# Fitting a minibinder to a PIN domain

How does a small protein grip a surface that is charged at one end and oily at the other? Our site, on an archaeal PIN domain-containing protein, sets aspartates and arginines beside aromatic rings. Charges taken from water need partners, while rings need close packing.

Target sequence: MKYSLDTNVIISHLKADKFSDDTDRFFAWVRGFGYEMYIADVVYAELYTGVYLSQNPALEEERIEKFLFVNNIGVRYSSPGIARRAGELYAEHLLKNRKRVFKRILPDFIIGAYAEHYGHIFVTWNPSDYNINIPVRTPAEVMG

Starting binder, 79 residues: MSLKERIYEVIARRTGLSLEQARIFFEAAAEVIERQAARRGESALSASERLERDPRAYLRQLGEVLGLSPDEFTAEVLS

Predicted structure:
């Protein structure tokens, strides 16, 4: 099994939000079963945004890198095909929601396009936000 | 057989994992329990220390984290 993770799954662990018990069980589950986990370079950039906004960037970087290492989470980089697909998904969102005040932003569509391109199971706490051609699951749903 | 070895055996039997993967899953689950305890402001204790102090309570917590019935998992380990 190969999983692509949305940023909010890793943030759930790091900030110990209301989903963190299920998030932490998910990471334990994937480690126990020896499944593969990946994040897009955009997710990695979002994590490092948090590093540079933190009170102590060196400590936060160490915390994030240790987490990625312990869970064997691979960073994978985009491609022109992923980028074009992300643009398609984003345009569809903008056209469908042209009258809404708050719209989703392009990075979400890059993250979804990445997971779709590699045929990974996409793991997110907001599965209804994604209209892509692969399974989209919450951490809890992956565990069954 | 030690209590930890029995735990690995029961995990492997209920999940279909190898004994080595069951050990990895146990260790990952023990880390989750420690993080939950830390969030509640509780003292840090190892899995061995928790098993020694209150094995029944720890096995119930472990079952929850592993996605196994706490009662059935605990009973099978201690049987």
């Amino acid at each position: 099994m190969k999983y692509s993770l949305d940023t909010n799954v890793i943030i759930s662990h790091l900030k110990a939000d209301k989903f963190s018990d299920d998030t932490d069980r998910f990471f334990a589950w994937v480690r126990g079963f020896g499944y593969e986990m990946y994040i897009a370079d955009v997710v990695y950039a979002e994590l490092y945004t948090g590093v540079y906004l933190s009170q102590n960037p060196a400590l936060e970087e160490e915390r994030i890198e240790k987490f990625l290492f312990v869970n064997n989470i691979g960073v994978r980089y985009s491609s022109p095909g992923i980028a074009r697909r992300a643009g398609e998904l984003y345009a569809e969102h903008l056209l469908k929601n042209r009258k809404r005040v708050f719209k989703r932003i392009l990075p979400d569509f890059i993250i979804g396009a990445y997971a779709e391109h590699y045929g990974h199971i996409f793991v997110t706490w907001n599965p209804s936000d994604y209209n892509i051609n692969i399974p989209v699951r919450t951490p809890a749903e992956v565990m069954g | 057989m030690s209590l930890k070895e029995r735990i690995y055996e029961v995990i492997a039997r209920r999940t279909g994992l190898s004994l080595e993967q069951a050990r990895i899953f146990f260790e990952a689950a023990a880390e989750v329990i420690e993080r939950q305890a830390a969030r509640r402001g509780e003292s840090a204790l190892s899995a061995s220390e928790r098993l020694e102090r209150d094995p029944r309570a720890y096995l119930r917590q472990l079952g929850e984290v592993l996605g196994l019935s706490p009662d059935e998992f605990t009973a099978e380990v201690l049987s």

All structures and outcomes here are computed, not measured. Each candidate is compared with its parent, the best design so far.

## V32I/Q36W/L66H

Is V32I/Q36W/L66H worth synthesizing for tighter binding?

Prediction: No, it probably binds far worse. The parent's V32 rests on target D24 and its Q36 on target D21, while L66 has no steady contact. The candidate has no reliable pose, perhaps because bulkier side chains crowd those aspartates.

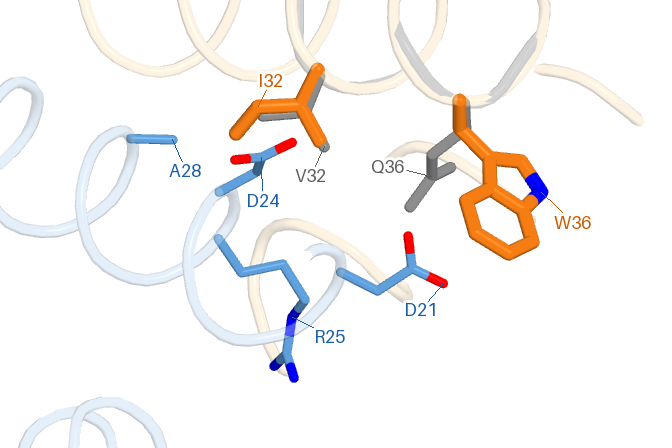
V32I/Q36W overlaid on the parent's pose near target D21, D24 and R25, with old side chains gray, new ones orange and target residues blue. These views use one predicted model apiece and draw its polar contacts as dashes; the description keeps to bonds found in a majority of the models.

## R35S

Will R35S let the binder engage the target more strongly?

Prediction: No, far less strongly. From helix 2, binder R35 lies against target H13, hydrogen-bonds to its backbone and forms a salt bridge with target D24. Short, neutral serine presumably cannot span both, and no convincing complex emerges.

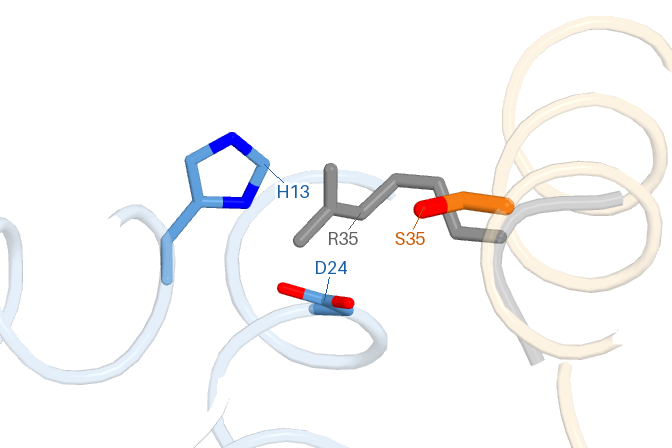
R35S overlaid on the parent's pose near target H13 and D24.

## R35F

Does the binder bind better with R35F?

Prediction: No, far worse. Phenylalanine offers bulk, yet the binder's placement is again uncertain. The two single mutations suggest that target H13 and D24 call for arginine's charge and hydrogen bonding.

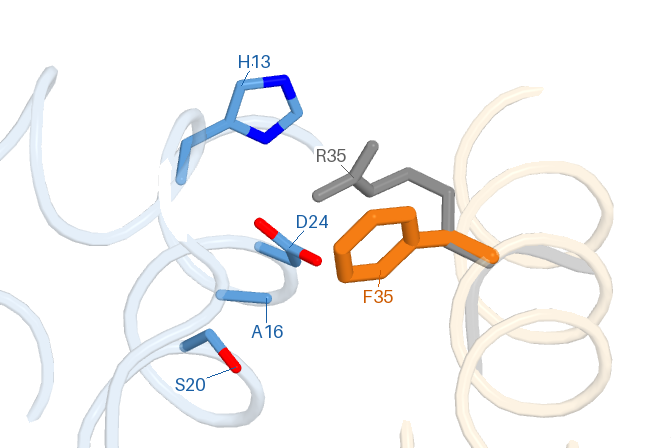
R35F overlaid on the parent's pose near target H13, A16, S20 and D24.

## Q21N/F25Y/G67R

Is Q21N/F25Y/G67R predicted to be the better binder?

Prediction: Yes, better. Binder Y25 keeps phenylalanine's packing against target A28, W29, G32 and F33, and N21 stays peripheral. Where loop residue G67 only grazes target R25, R67 meets target M143 and hydrogen-bonds to the G144 backbone. Binder I24 also gains contact with target R31. The loop's new reach may help, though no mutation is isolated. This candidate becomes the parent.

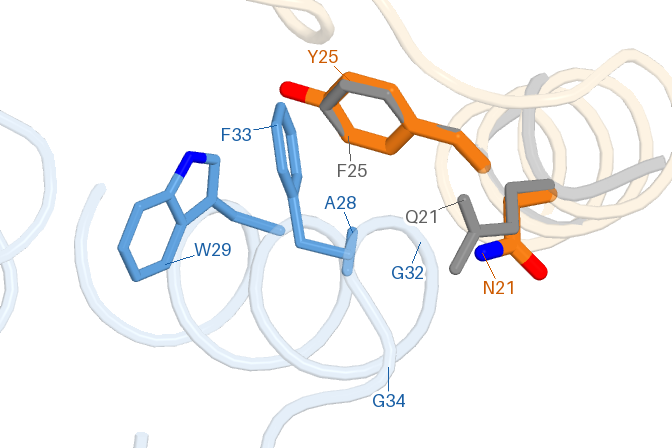
F25Y/Q21N beside target A28, W29, G32 and F33.

## E64D

Would E64D be worth keeping for binding?

Prediction: Yes, binding improves. On helix 4, the parent's E64 hardly meets target R25, whereas D64 makes a salt bridge and a backbone hydrogen bond with it. Binder V32 and V65 now also press against R25, and Q36 hydrogen-bonds to target D21. The charge is unchanged, so the shorter side chain probably positions it better. E64D joins the parent.

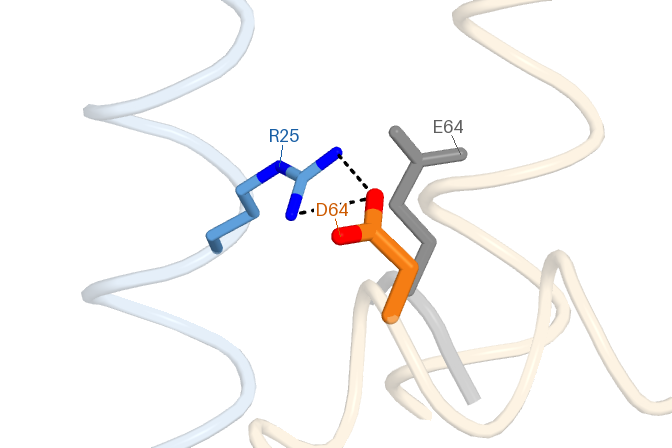
E64D beside target R25.

## N21R/Y25L/A57S

Does N21R/Y25L/A57S strengthen binding?

Prediction: No, binding weakens. Binder R21 gains a hydrogen bond to the target's R31 backbone, but L25 keeps only target G32 among tyrosine's partners, and position 57 stays unengaged. Binder R67 pairs with target D22 while nearing the like-charged R25. Lost ring packing plausibly outweighs the gains.

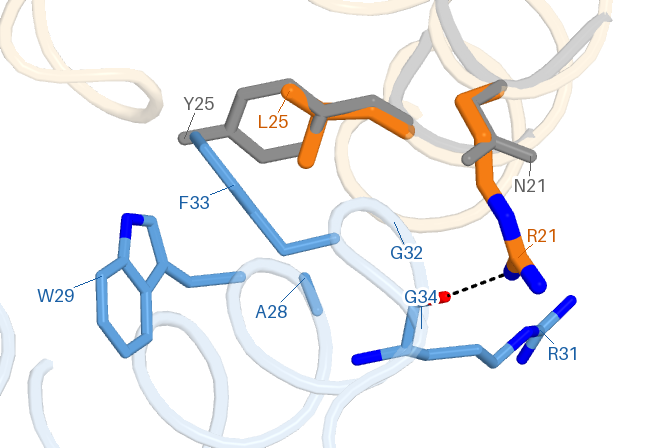
Y25L/N21R beside target W29, R31, G32 and F33.

## D64E/V65I/R67I

Is D64E/V65I/R67I worth making for a tighter complex?

Prediction: No, it probably binds worse. Binder I65 still contacts target R25, but E64 gives up both polar links to it. Binder I67 touches target W29 and M143, losing arginine's hydrogen bonds to the target's terminal backbone. Hydrophobic contact seems a poor replacement here.

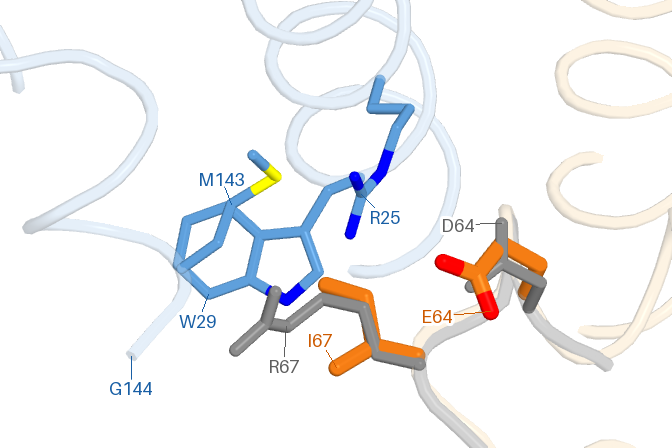
R67I/D64E beside target R25, W29, M143 and G144.

## I24V/R39K/D64G

Will I24V/R39K/D64G give a stronger grip?

Prediction: No, a weaker one. Binder V24 retains contact with target R31. On helix 2, K39 keeps arginine's links to target S20 and D21 but loses D24, and G64 releases target R25. Either missing salt bridge could contribute.

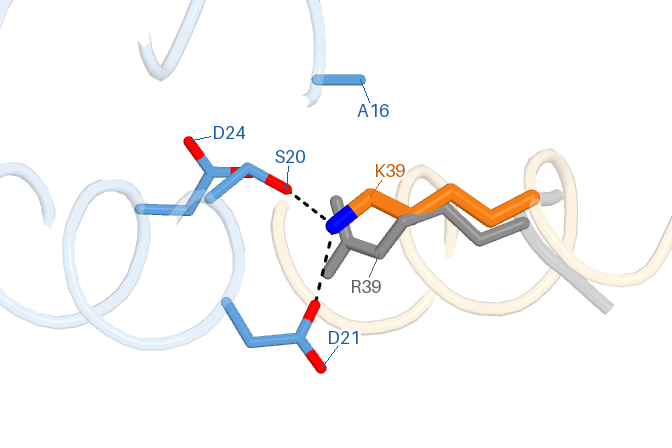
R39K beside target A16, S20, D21 and D24.

## Y25W/E31D/R35K

Does the binder bind better with Y25W/E31D/R35K?

Prediction: No, far worse, with no dependable pose. Each mutation keeps its chemical class but changes shape. Tryptophan may crowd the aromatic patch, while shorter side chains may miss the salt bridges from binder E31 to target R31 and binder R35 to target D24.

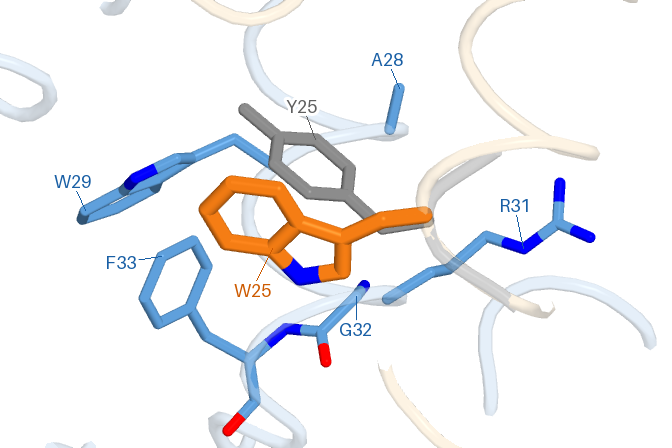
Y25W overlaid on the parent's pose near target A28, W29, G32 and F33.

## Y25E/E31V/R39Y

Is Y25E/E31V/R39Y expected to beat the parent?

Prediction: No, it fares far worse and cannot be placed confidently. A carboxylate replaces the ring facing target W29 and F33, while target R31, D21 and D24 each lose a charged partner. Any of these mismatches could matter.

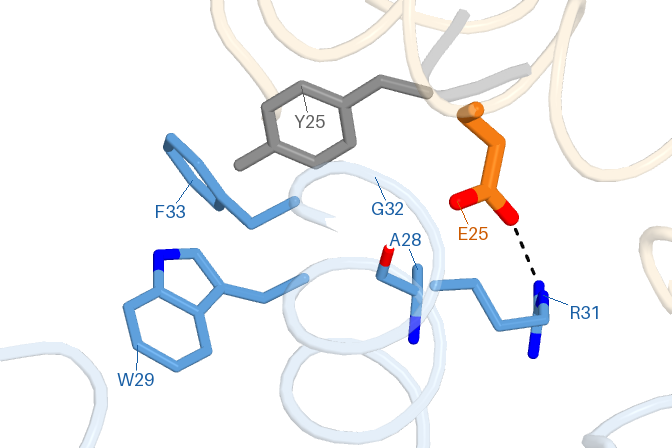
Y25E beside target A28, W29, G32 and F33.

## N21G/E31D/V65K

If adopted, would N21G/E31D/V65K be worth keeping?

Prediction: No, binding declines sharply and the pose becomes uncertain. Binder V65 leans on target R25, so lysine may bring repulsion. Binder D31 may fall short of target R31, and glycine may loosen helix 2.

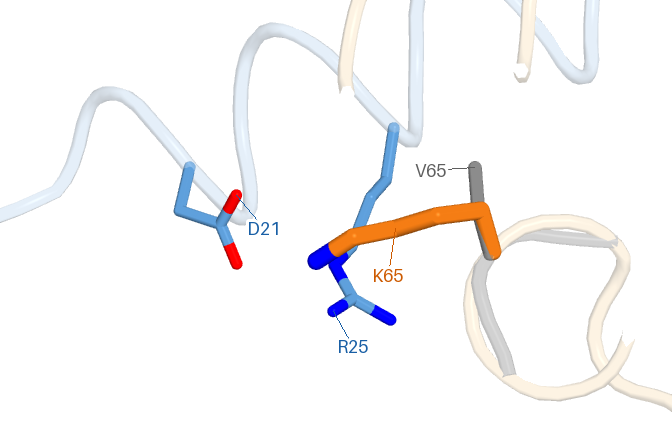
V65K overlaid on the parent's pose near target D21 and R25.

## A29S/A57R/R67M

Does A29S/A57R/R67M strengthen binding?

Prediction: No, binding gets much weaker. Binder positions 29 and 57 make little or no contact before or after. M67 still touches target M143 but lacks arginine's hydrogen bonds, and binder Q36 and D64 lose theirs to target D21 and R25. The contacts do not reveal which mutation drives this wider loosening.

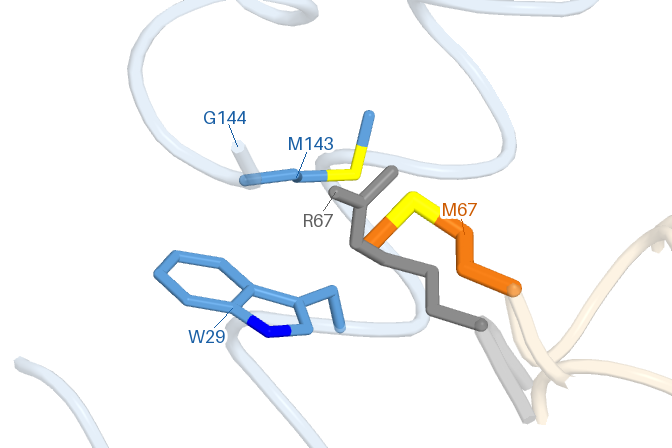
R67M beside target W29, M143 and G144.

## D64N

Is D64N worth synthesizing for tighter binding?

Prediction: No, it probably binds worse. Asparagine keeps the backbone hydrogen bond to target R25 but loses the salt bridge, and binder V32 and V65 slip off that arginine. With size nearly constant, this points to the negative charge.

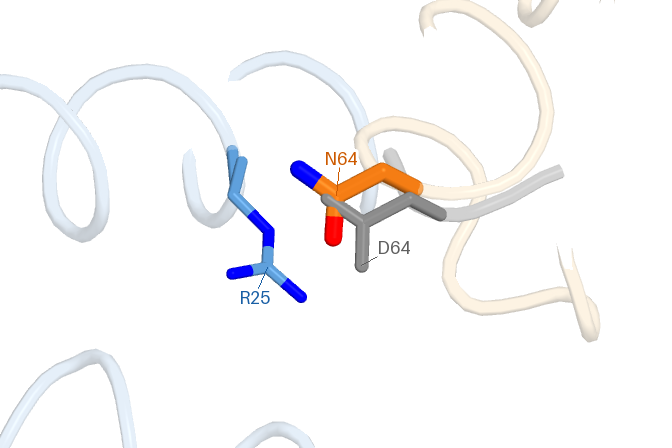
D64N beside target R25.

## L17N/A28V/D64S

Will L17N/A28V/D64S engage the target more strongly?

Prediction: No, far less strongly, without a trustworthy pose. The parent's loop residue L17 covers target G32 and F33, and binder A28 meets target A28. Asparagine may be too polar and valine too large, while serine cannot form the salt bridge to target R25.

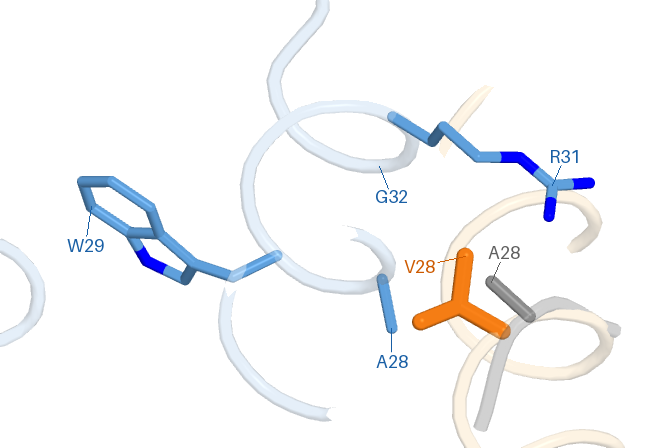
A28V overlaid on the parent's pose near target A28, W29, R31 and G32.

## Y25L/A28G/Q36M

Is binding better with Y25L/A28G/Q36M?

Prediction: No, far worse. Binder L25 again reaches only target G32, and G28 merely brushes target A28. Binder M36 stays against target D21 without glutamine's hydrogen bond. Helix 2 apparently loosens along both the oily and the charged stretch.

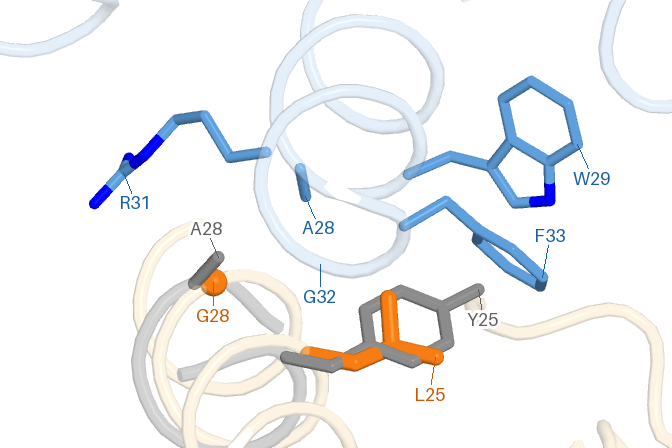
Y25L/A28G beside target A28, W29, G32 and F33.

## L17F/Y25F/D64S

Is L17F/Y25F/D64S predicted to be the better binder?

Prediction: No, far worse, with its placement unresolved. Binder F25 covers the aromatic patch in the starting design, so suspicion falls more on F17 crowding target G32 and F33, or on S64 lacking a charge for target R25.

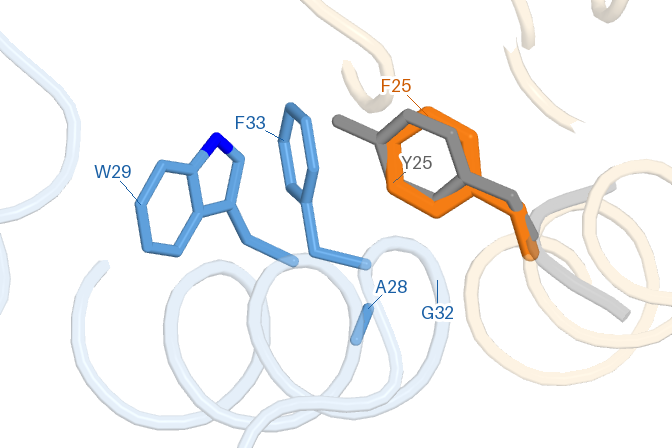
Y25F beside target A28, W29, G32 and F33.

## N21R/A28I/R39Y

Would N21R/A28I/R39Y be worth adopting?

Prediction: No, binding drops steeply, leaving no credible pose. Binder N21 only skims target G32. Likelier causes are isoleucine crowding target A28 and tyrosine removing the salt bridges to target D21 and D24.

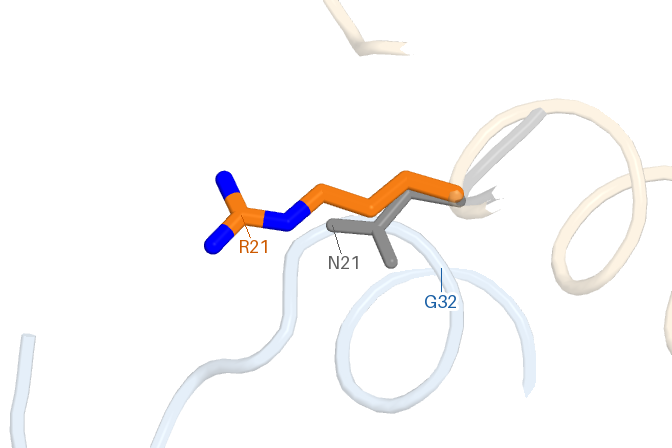
N21R overlaid on the parent's pose near target G32.

## What this target wants

The best design carries Q21N/F25Y/E64D/G67R. It has a confidently modelled interface and is predicted to bind far better than the start.

Final sequence: MSLKERIYEVIARRTGLSLENARIYFEAAAEVIERQAARRGESALSASERLERDPRAYLRQLGDVLRLSPDEFTAEVLS

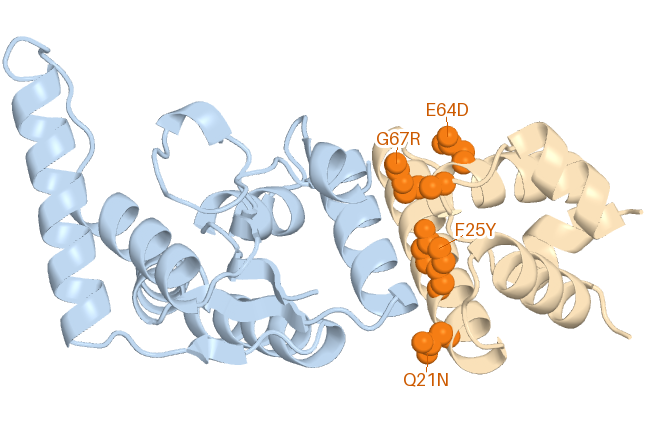
The final complex, with the target pale blue, the binder pale orange and side chains that differ from the start as orange spheres.

The predictions favor complementary charges with the right reach: binder R35 for target H13 and D24, binder R39 for target D21 and D24, binder E31 for target R31, and binder D64 for target R25. Single mutations support R35 and D64, while the other preferences rest on contacts and combined changes.

For packing, they favor tyrosine or phenylalanine at binder position 25, a small alanine at 28, and modest hydrophobic residues at 17, 32 and 65. Binder Q36 and R67 supply hydrogen bonds to target D21 and the target's terminal backbone, respectively. They disfavor neutralizing salt bridges, removing the ring at 25, adding bulk at close contacts, and treating residues of the same charge as interchangeable.